# Designing a nanobody against an HxlR family regulator

The target is an HxlR family transcriptional regulator from Methanobacteriaceae.

Target sequence: MKKIKDYDDNCPIDDTLKLISKKWVIFIIRDIFLGKKQFSEFLEEKTLSNRVLTDTLKFMEDNDLITKQVFENDIKTEYSLTQKGFNLNKILYNMLEYGINEVNSGNLSEKQKEELLNEYETLFKIND

Starting nanobody, numbered sequentially along the chain: QVQLVESGGGLVQPGGSLRLSCAASGFTFRAYGMNWVRQPPGKGLEWVSGISSLLDFKVYADSVEGRFTIIRDNDKKMVYLQMTSLKTEDTAVYYCAKDKLIGYLGGGKNLDHEGQGTQVTVSS

Here is the predicted structure of the unmutated complex.
């Protein structure tokens, strides 16, 4: 009488996808690694409204990917990565590597691709 | 908004040198790759050189490699192009360009926000 199908078959890849397949989440993580910290900076080069960015940053905070800090004069709010948010660095790097090598190589030679990927490996703090 | 202001062009003899400058404002300069492109007389834009965001990774078109050096200064929000061993075929209007895609560098694809340019003329 007990159904065998009453188990949780949740895949850990699906758990990760629930975080990073929300539009803009992985791009905001990338932006923070590249030195962006403020709301207006995250809007640069995106077709993303203020409301969508607000909702996305809220989602990222609620899921412990980022924290915000309000500075003494309350005229500046900065966002930074939590450790959980930082730990997306390897996924971000591998998405970039795949994109450069398999999808969009541009005008880069194989040597230039390797040198560029080594630079992003450092920027995203992959080794160590 | 985004502003890129080029300067430093001029008339120079073959074999000469010039240093071009680009002052950038209105965006998070350190987050984007920066490029030089040029437009020779009667021709379209061609990509010359690019430099990555925070780590100064540099790439060059084959035609200028070994002769040109791209440099960035994130504190001053400046990009430079040091040109040496200039040839008549280097005659062009030179533009500074911001990479539109964060994390992508090279090829002149998706370049954005060019200034008015600076004329370089290499002539005897």
């Amino acid at each position: 009488m007990k159904k065998i199908k009453d188990y949780d078959d949740n895949c850990p890849i699906d758990d990760t996808l629930k975080l990073i397949s929300k539009k803009w989440v992985i791009f905001i993580i990338r932006d923070i690694f590249l030195g962006k910290k403020q709301f207006s900076e995250f809007l640069e080069e995106k077709t993303l409204s203020n409301r969508v960015l607000t909702d996305t940053l809220k989602f990222m905070e609620d899921n412990d990917l980022i924290t915000k800090q309000v500075f003494e004069n309350d005229i500046k709010t900065e966002y930074s990565l939590t450790q959980k948010g930082f730990n997306l660095n390897k996924i971000l790097y591998n998405m970039l590597e795949y994109g450069i090598n398999e999808v969009n190589s541009g005008n880069l030679s194989e040597k230039q691709k390797e040198e560029l990927l080594n630079e992003y490996e450092t920027l995203f703090k992959i080794n160590d | 908004q985004v502003q890129l202001v080029e300067s430093g062009g001029g008339l120079v003899q073959p074999g000469g040198s010039l240093r071009l400058s680009c002052a950038a404002s209105g965006f998070t300069f350190r987050a984007y790759g920066m490029n030089w492109v040029r437009q020779p007389p009667g021709k379209g834009l061609e990509w010359v050189s690019g430099i990555s965001s925070l780590l100064d990774f540099k790439v060059y078109a084959d035609s200028v490699e070994g002769r040109f050096t791209i440099i960035r200064d994130n504190d001053k929000k400046m990009v430079y192009l040091q040109m040496t061993s200039l040839k008549t075929e280097d005659t062009a209007v030179y533009y500074c360009a911001k990479d539109k895609l964060i994390g992508y560098l090279g090829g002149g694809k998706n370049l954005d926000h060019e200034g008015q340019g600076t004329q370089v003329t290499v002539s005897s």

All structures and binding effects described here are computed predictions, not measurements.

## The first binder loop and its neighbours

Step 1 is p.Ala31Arg + p.Ser53Trp. Binder Ala31 rests against target Lys36, and binder Ser53 grazes target Leu34. The pair greatly weakens predicted affinity and is dropped. No reliable bound arrangement emerges, so the cause is uncertain, though either larger side chain could crowd the interface.

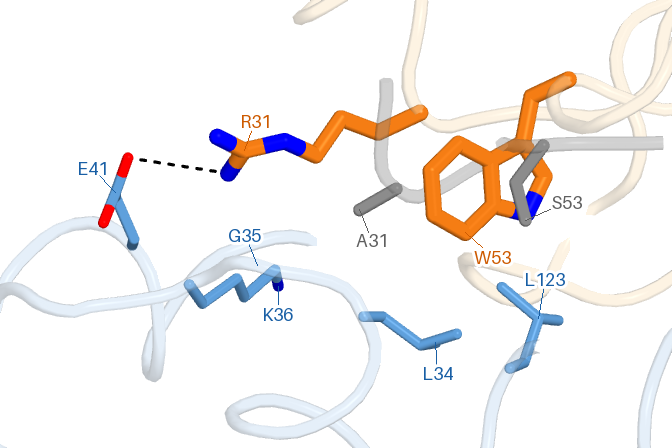
The site of p.Ala31Arg + p.Ser53Trp, with old side chains in gray, new ones in orange, and target residues including Leu34, Lys36 and Leu123 in blue. Each close-up shows one of several predicted models, with close polar atoms joined by dashes; the text counts only contacts that most of the models share.

Step 2, p.Asp56Glu, lengthens an acidic side chain that just reaches target Glu119. With this replacement, the modelled association seems to hold, and the starting design stays. Glu56 finds no stable partner, and binder contacts with target Leu116 and Tyr120 lapse without evident cost. Either acid probably has little to offer a nearby glutamate.

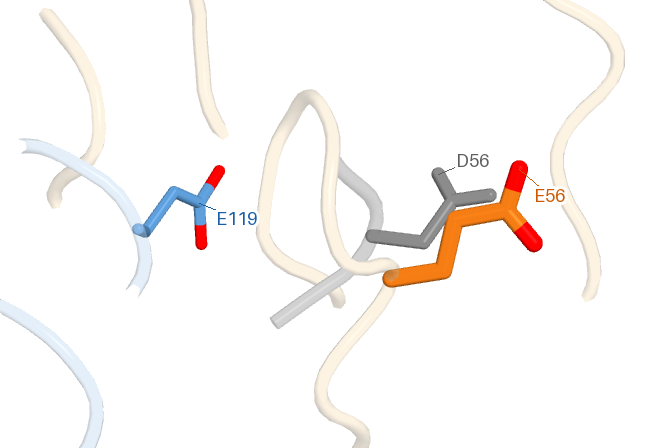
The replacement p.Asp56Glu beside target Glu119.

Step 3 is p.Phe27Val + p.Arg30Leu + p.Asp112Tyr. Binder Phe27 and Arg30 brush target Glu44 and Leu34 respectively, while binder Asp112 lies near the like-charged target Glu45. The variant is predicted to associate far less readily than the best design so far and is dropped. It cannot be placed on the target with confidence, so contacts do not reveal which replacement is responsible.

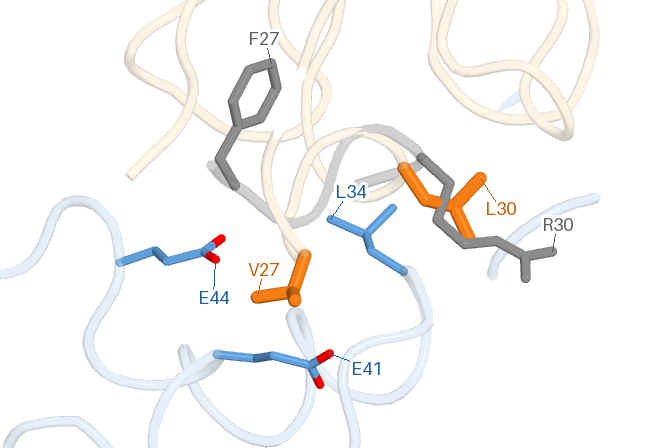
The replacements p.Phe27Val + p.Arg30Leu, overlaid on the earlier design's pose, with target Leu34, Glu41 and Glu44.

Step 4 is p.Tyr32Val. Binder Tyr32 hydrogen-bonds to target Lys36 and Glu44 and lies against both, as well as Glu45. Predicted binding after this replacement is reduced, so tyrosine stays. The variant has no dependable docked position. Valine is short and lacks a hydroxyl, so it probably cannot reproduce either the ring's packing or the hydrogen bonds.

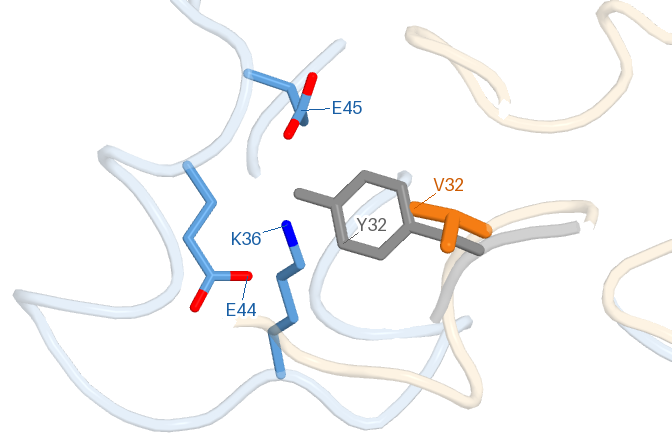
The replacement p.Tyr32Val with target Lys36, Glu44 and Glu45.

## The second binder loop and the helix around target Glu119

Step 5 is p.Ser53Val + p.Asp56Glu + p.Phe57Leu. Binder Ser53 and Asp56 lightly touch target Leu34 and Glu119 respectively. Binder Phe57 covers target Glu115, Leu116 and Glu119, and its backbone hydrogen-bonds to Glu119. The combination improves predicted affinity and becomes the best design so far.

Val53 now sits against target Leu123 and makes a backbone hydrogen bond to Glu119. Leu57 retains the packing with target Glu115 and Leu116, while Glu56 remains marginal. Better hydrophobic contact with the helix may explain the gain, although no replacement can be credited alone.

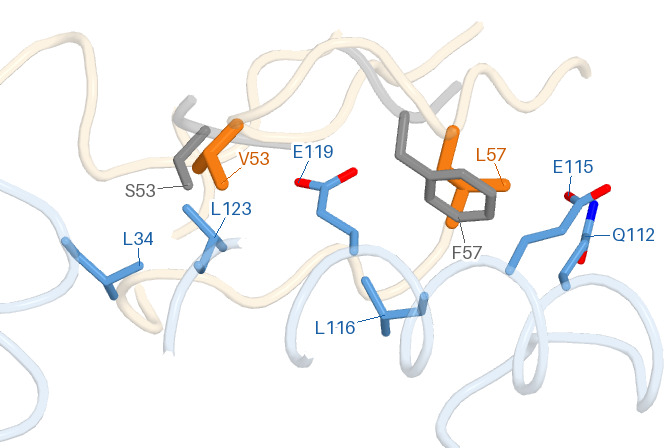
The replacements p.Ser53Val + p.Phe57Leu with target Glu115, Leu116, Glu119 and Leu123.

Step 6 is p.Leu54Phe. Binder Leu54 lies against target Glu119, Thr122 and Leu123, with a backbone hydrogen bond to Glu119. With phenylalanine, the computed association seems to hold, and leucine is retained. Phe54 keeps these contacts except Thr122. Binder Leu55 gains a backbone bond to Glu119, but binder Val53 loses Leu123, so gains and losses may cancel.

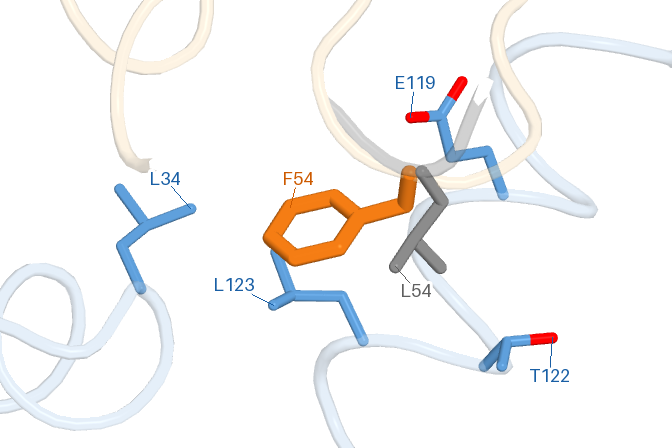
The replacement p.Leu54Phe with target Glu119, Thr122 and Leu123.

Step 7 is p.Glu56Lys + p.Lys109Arg. Binder Glu56 only skims target Glu119, as binder Lys109 does target Asn107. This variant is predicted to associate more readily than the best design so far, and both replacements are carried forward. Lys56 lies along target Glu119 and hydrogen-bonds to Thr122, whereas Arg109 has no lasting contact. Exchanging an acid for a base beside a glutamate plausibly helps, though the two replacements are not tested separately.

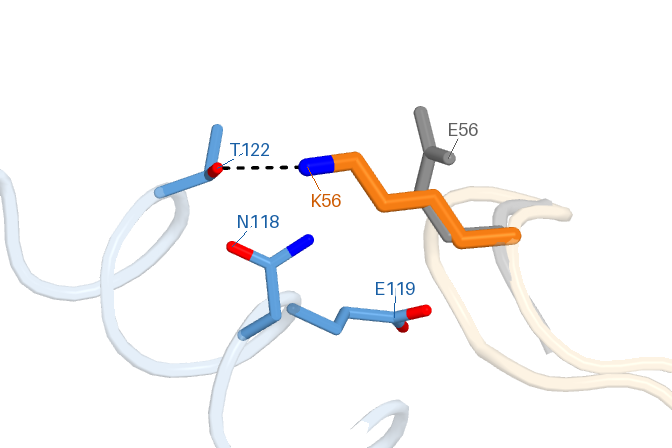
The replacement p.Glu56Lys with target Asn118, Glu119 and Thr122.

## The target surface from Arg30 to Glu45

Step 8 is p.Leu54Ala + p.Ile102Phe + p.Asp112Gln. Binder Leu54 meets target Glu119, Thr122 and Leu123. In the third binder loop, Ile102 rests on target Arg30 and Leu34, and Asp112 has no consistent partner. Predicted binding after these replacements is reduced, and none is kept.

Ala54 loses target Thr122, Phe102 adds target Tyr120, and binder Gln112 grazes target Glu45. Binder Tyr104 also leaves target Ser105. The lost packing may outweigh whatever the larger ring adds.

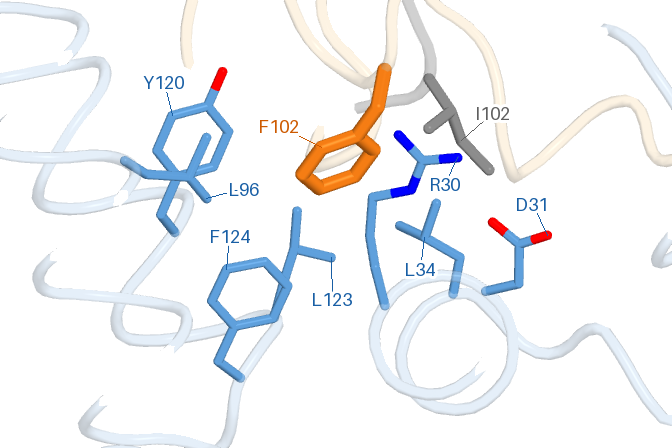
The replacement p.Ile102Phe with target Arg30, Leu34 and Tyr120.

Step 9 is p.Arg30Trp + p.Ala31Val + p.Tyr32Asn. Binder Arg30 touches target Gly35 and hydrogen-bonds to its backbone, Ala31 brushes target Leu34 and Lys36, and Tyr32 engages target Lys36, Glu44 and Glu45. The set sharply weakens predicted affinity and is discarded.

Trp30 bonds to the backbone of target Leu34, and Val31 presses against Leu34 and Lys36. However, Asn32 holds no stable contact, and binder Tyr104 loses target Ser105. Removing Tyr32 is a likely contributor, in keeping with step 4.

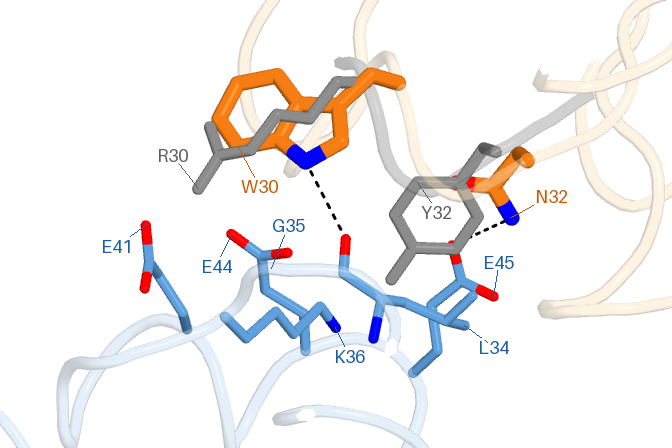
The replacements p.Arg30Trp + p.Tyr32Asn with target Leu34, Gly35, Lys36, Glu44 and Glu45.

Step 10 is p.Phe27Thr + p.Lys98Tyr + p.Ile102Val. Binder Phe27 just reaches target Glu44, Lys98 forms a salt bridge with target Glu45, and Ile102 contacts target Arg30 and Leu34. With these replacements, the modelled association seems to deteriorate, so they are dropped.

Thr27 and Tyr98 hydrogen-bond to target Glu44 and Glu45 respectively, but the salt bridge is gone and Val102 merely grazes target Tyr120. The first binder loop also loses contacts with target Gly35, Lys36 and Glu44. The new hydrogen bonds apparently do not make up for the lost charge pair and packing.

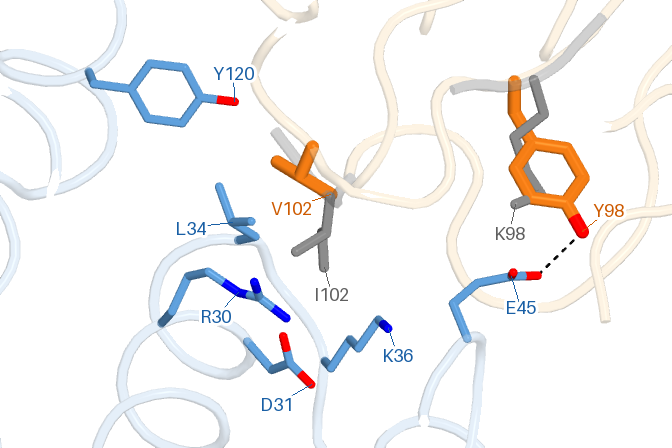
The replacements p.Lys98Tyr + p.Ile102Val with target Arg30, Leu34, Glu45 and Tyr120.

Step 11, p.Arg30Gln, changes the binder arginine that bonds to the backbone of target Gly35. The variant is expected to associate about as readily as the best design so far and is not adopted. Gln30 only brushes target Leu34 and Gly35, and binder Tyr104 loses target Ser105. Neither lost interaction therefore seems essential, and the Ser105 contact alone is unlikely to explain steps 8 and 9.

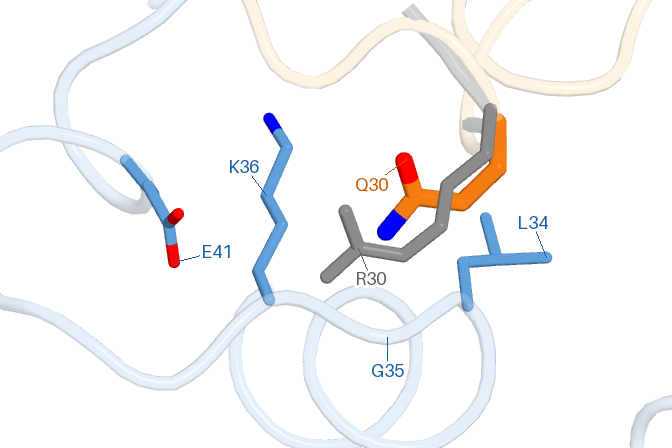
The replacement p.Arg30Gln with target Leu34, Gly35 and Lys36.

Step 12 is p.Ala31Val + p.Tyr32Gln + p.Arg109Gln. Binder Ala31 lightly touches target Leu34 and Lys36, Tyr32 bonds to target Lys36 and Glu44, and Arg109 has no regular partner. Computed binding after these replacements is reduced, and they are set aside.

Val31 rests on target Leu34, Gln32 scarcely reaches target Glu45, and Gln109 stays unengaged. Binder Lys56 and Tyr104 also lose their respective contacts with target Thr122 and Ser105. As in step 9, an amide seems a poor substitute for tyrosine, which offers a broad ring as well as a polar tip.

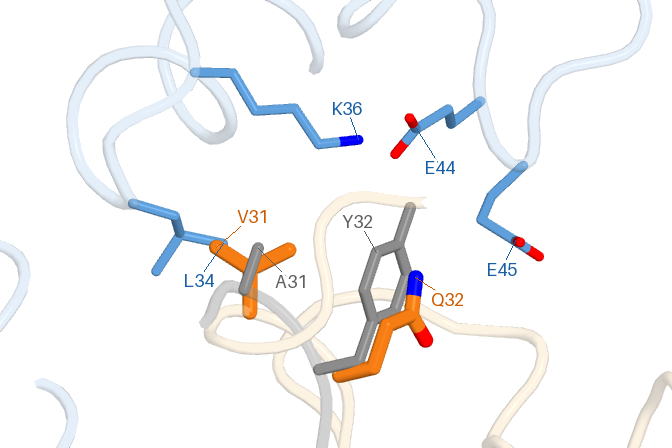
The replacements p.Ala31Val + p.Tyr32Gln with target Leu34, Lys36, Glu44 and Glu45.

## The turn beside target Glu119 and the surrounding loops

Step 13 is p.Leu55Gly. Binder Leu55 makes only glancing contact with target Glu119. Removing its side chain improves predicted affinity, and the replacement is carried forward. The backbones of binder Gly55 and Lys56 now both hydrogen-bond to Glu119, and Lys56 gains packing against target Asn118. Glycine permits backbone angles that other residues disfavor, which may let the loop point its amide groups toward the carboxylate.

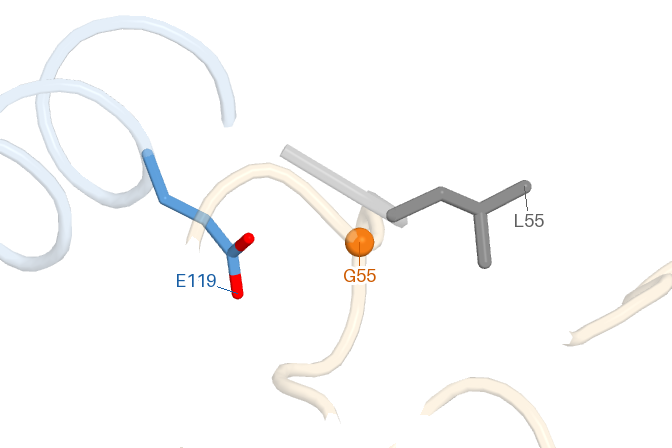
The replacement p.Leu55Gly beside target Glu119.

Step 14 is p.Arg30Asn + p.Lys56Gln + p.Tyr104Leu. Binder Arg30 bonds to the backbone of target Gly35. Binder Lys56 bonds to target Asn118 and Thr122, and through its backbone to Glu119. Binder Tyr104 bonds to the backbone of target Gly106, and through its own backbone to target Tyr120. With these replacements, the predicted association seems to improve, giving a new best design so far.

Gln56 keeps the backbone bond to Glu119 and adds a bond to that residue's main chain. Asn30 and Leu104 only graze target Leu34 and Leu108 respectively, but binder Ile102 trades target Leu34 for Leu96, and binder Leu105 gains target Leu108. Binder Asp112 is also no longer close to target Glu45. A better seated third loop could account for the gain, but the individual contributions are unresolved.

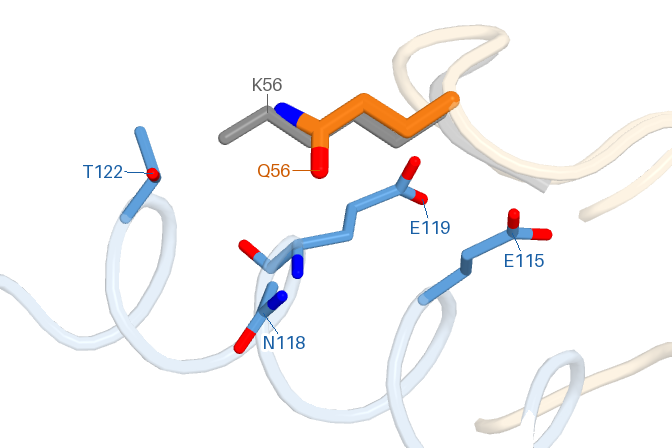
The replacement p.Lys56Gln with target Asn118, Glu119 and Thr122.

Step 15 is p.Thr28Tyr + p.Gln56Lys. Binder Thr28 lies against target Lys36 and bonds to target Glu44 through both side chain and backbone, while binder Gln56 holds target Glu119. The variant is predicted to associate about as readily as the best design so far, which stays in place.

Tyr28 reaches target Gly35 and Glu41 but gives up the side-chain bond to Glu44. Lys56 recovers its bonds to target Asn118 and Thr122, while binder Leu57 and Leu105 lose target Leu108. These exchanges may roughly balance.

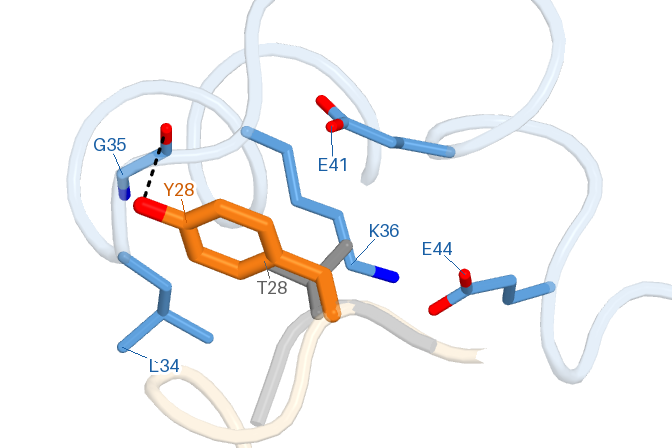
The replacement p.Thr28Tyr with target Gly35, Lys36, Glu41 and Glu44.

Step 16 is p.Gln56His. Binder Gln56 rests on target Glu119 and bonds to it through both side chain and backbone. Modelled binding after this replacement is essentially unchanged, and glutamine stays. His56 preserves the packing and the backbone bond, which suggests that the side-chain bond is dispensable.

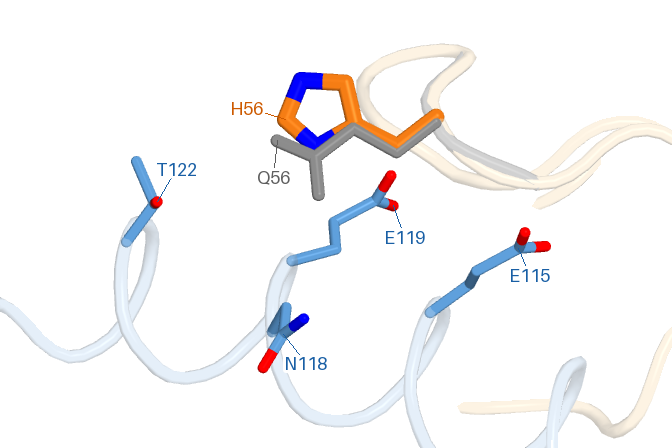
The replacement p.Gln56His with target Glu115, Asn118, Glu119 and Thr122.

Step 17 is p.Ala31Ile + p.Val59His + p.Gly103Val. All three binder residues touch the target lightly: Ala31 at Leu34 and Lys36, Val59 at Leu108 and Gln112, and Gly103 at Leu116 and Tyr120. The combination greatly weakens predicted affinity and is rejected.

Ile31 presses on target Leu34 and Lys36, and His59 bonds to target Gln112, but Val103 has no persistent contact. Binder Tyr32 loses its packing against target Lys36 and Glu44, and binder Gln56 loses one bond to target Glu119. The added bulk may push established contacts apart, though no single replacement can be blamed.

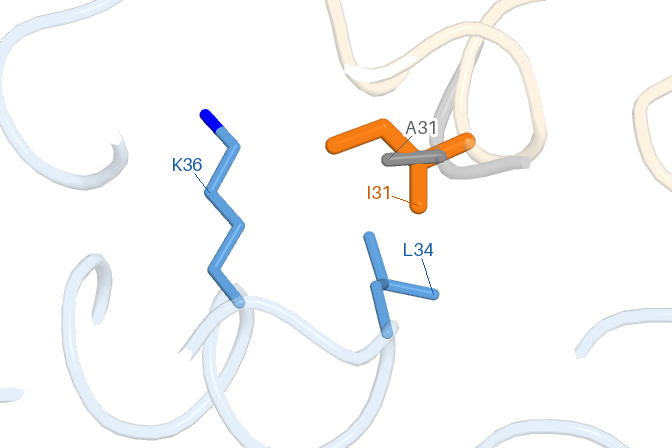
The replacement p.Ala31Ile with target Leu34 and Lys36.

## The whole interface

The best design overall comes from step 14 and is predicted to bind far better than the start. It carries p.Arg30Asn + p.Ser53Val + p.Leu55Gly + p.Asp56Gln + p.Phe57Leu + p.Tyr104Leu + p.Lys109Arg, and its interface is modelled with confidence.

Final sequence: QVQLVESGGGLVQPGGSLRLSCAASGFTFNAYGMNWVRQPPGKGLEWVSGISVLGQLKVYADSVEGRFTIIRDNDKKMVYLQMTSLKTEDTAVYYCAKDKLIGLLGGGRNLDHEGQGTQVTVSS

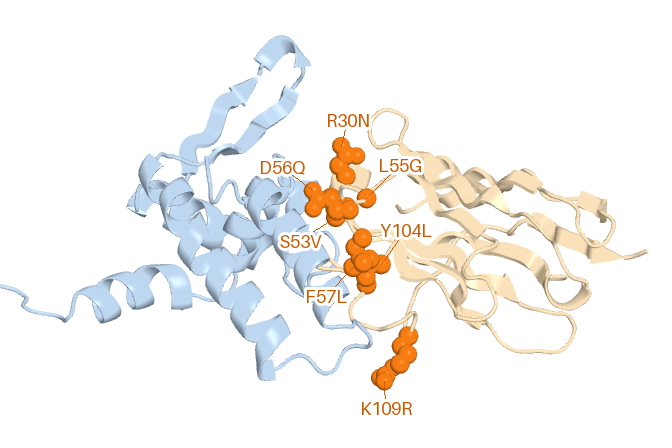
The final complex, with the target in pale blue, the binder in pale orange, and side chains that differ from the start as orange spheres.

At the charged target patch of Lys36, Glu44 and Glu45, the predictions favor tyrosine at binder position 32, where it supplies both packing and hydrogen bonds. Every variant lacking it fares worse. Binder Thr28 adds hydrogen bonds and Lys98 a salt bridge, although neither is tested alone.

Along the target helix, the predictions favor a second loop that offers backbone hydrogen bonds to Glu119, with glycine at binder position 55 and a further bond from Ser52. Aliphatic side chains at binder positions 53, 54 and 57 cover target Leu123 and Leu116. Position 56 accommodates glutamine, histidine and apparently lysine. In the third loop, binder Leu101 meets target Arg30, Ile102 meets target Leu96 and Tyr120, and Leu105 meets target Ile100 and Leu108.

The predictions argue most clearly against replacing binder Tyr32. From combined replacements only, they also suggest avoiding an acid at binder position 56, the loss of Lys98, and added bulk at position 31 or 103. They favor preserving the established contacts over gaining new ones at their expense.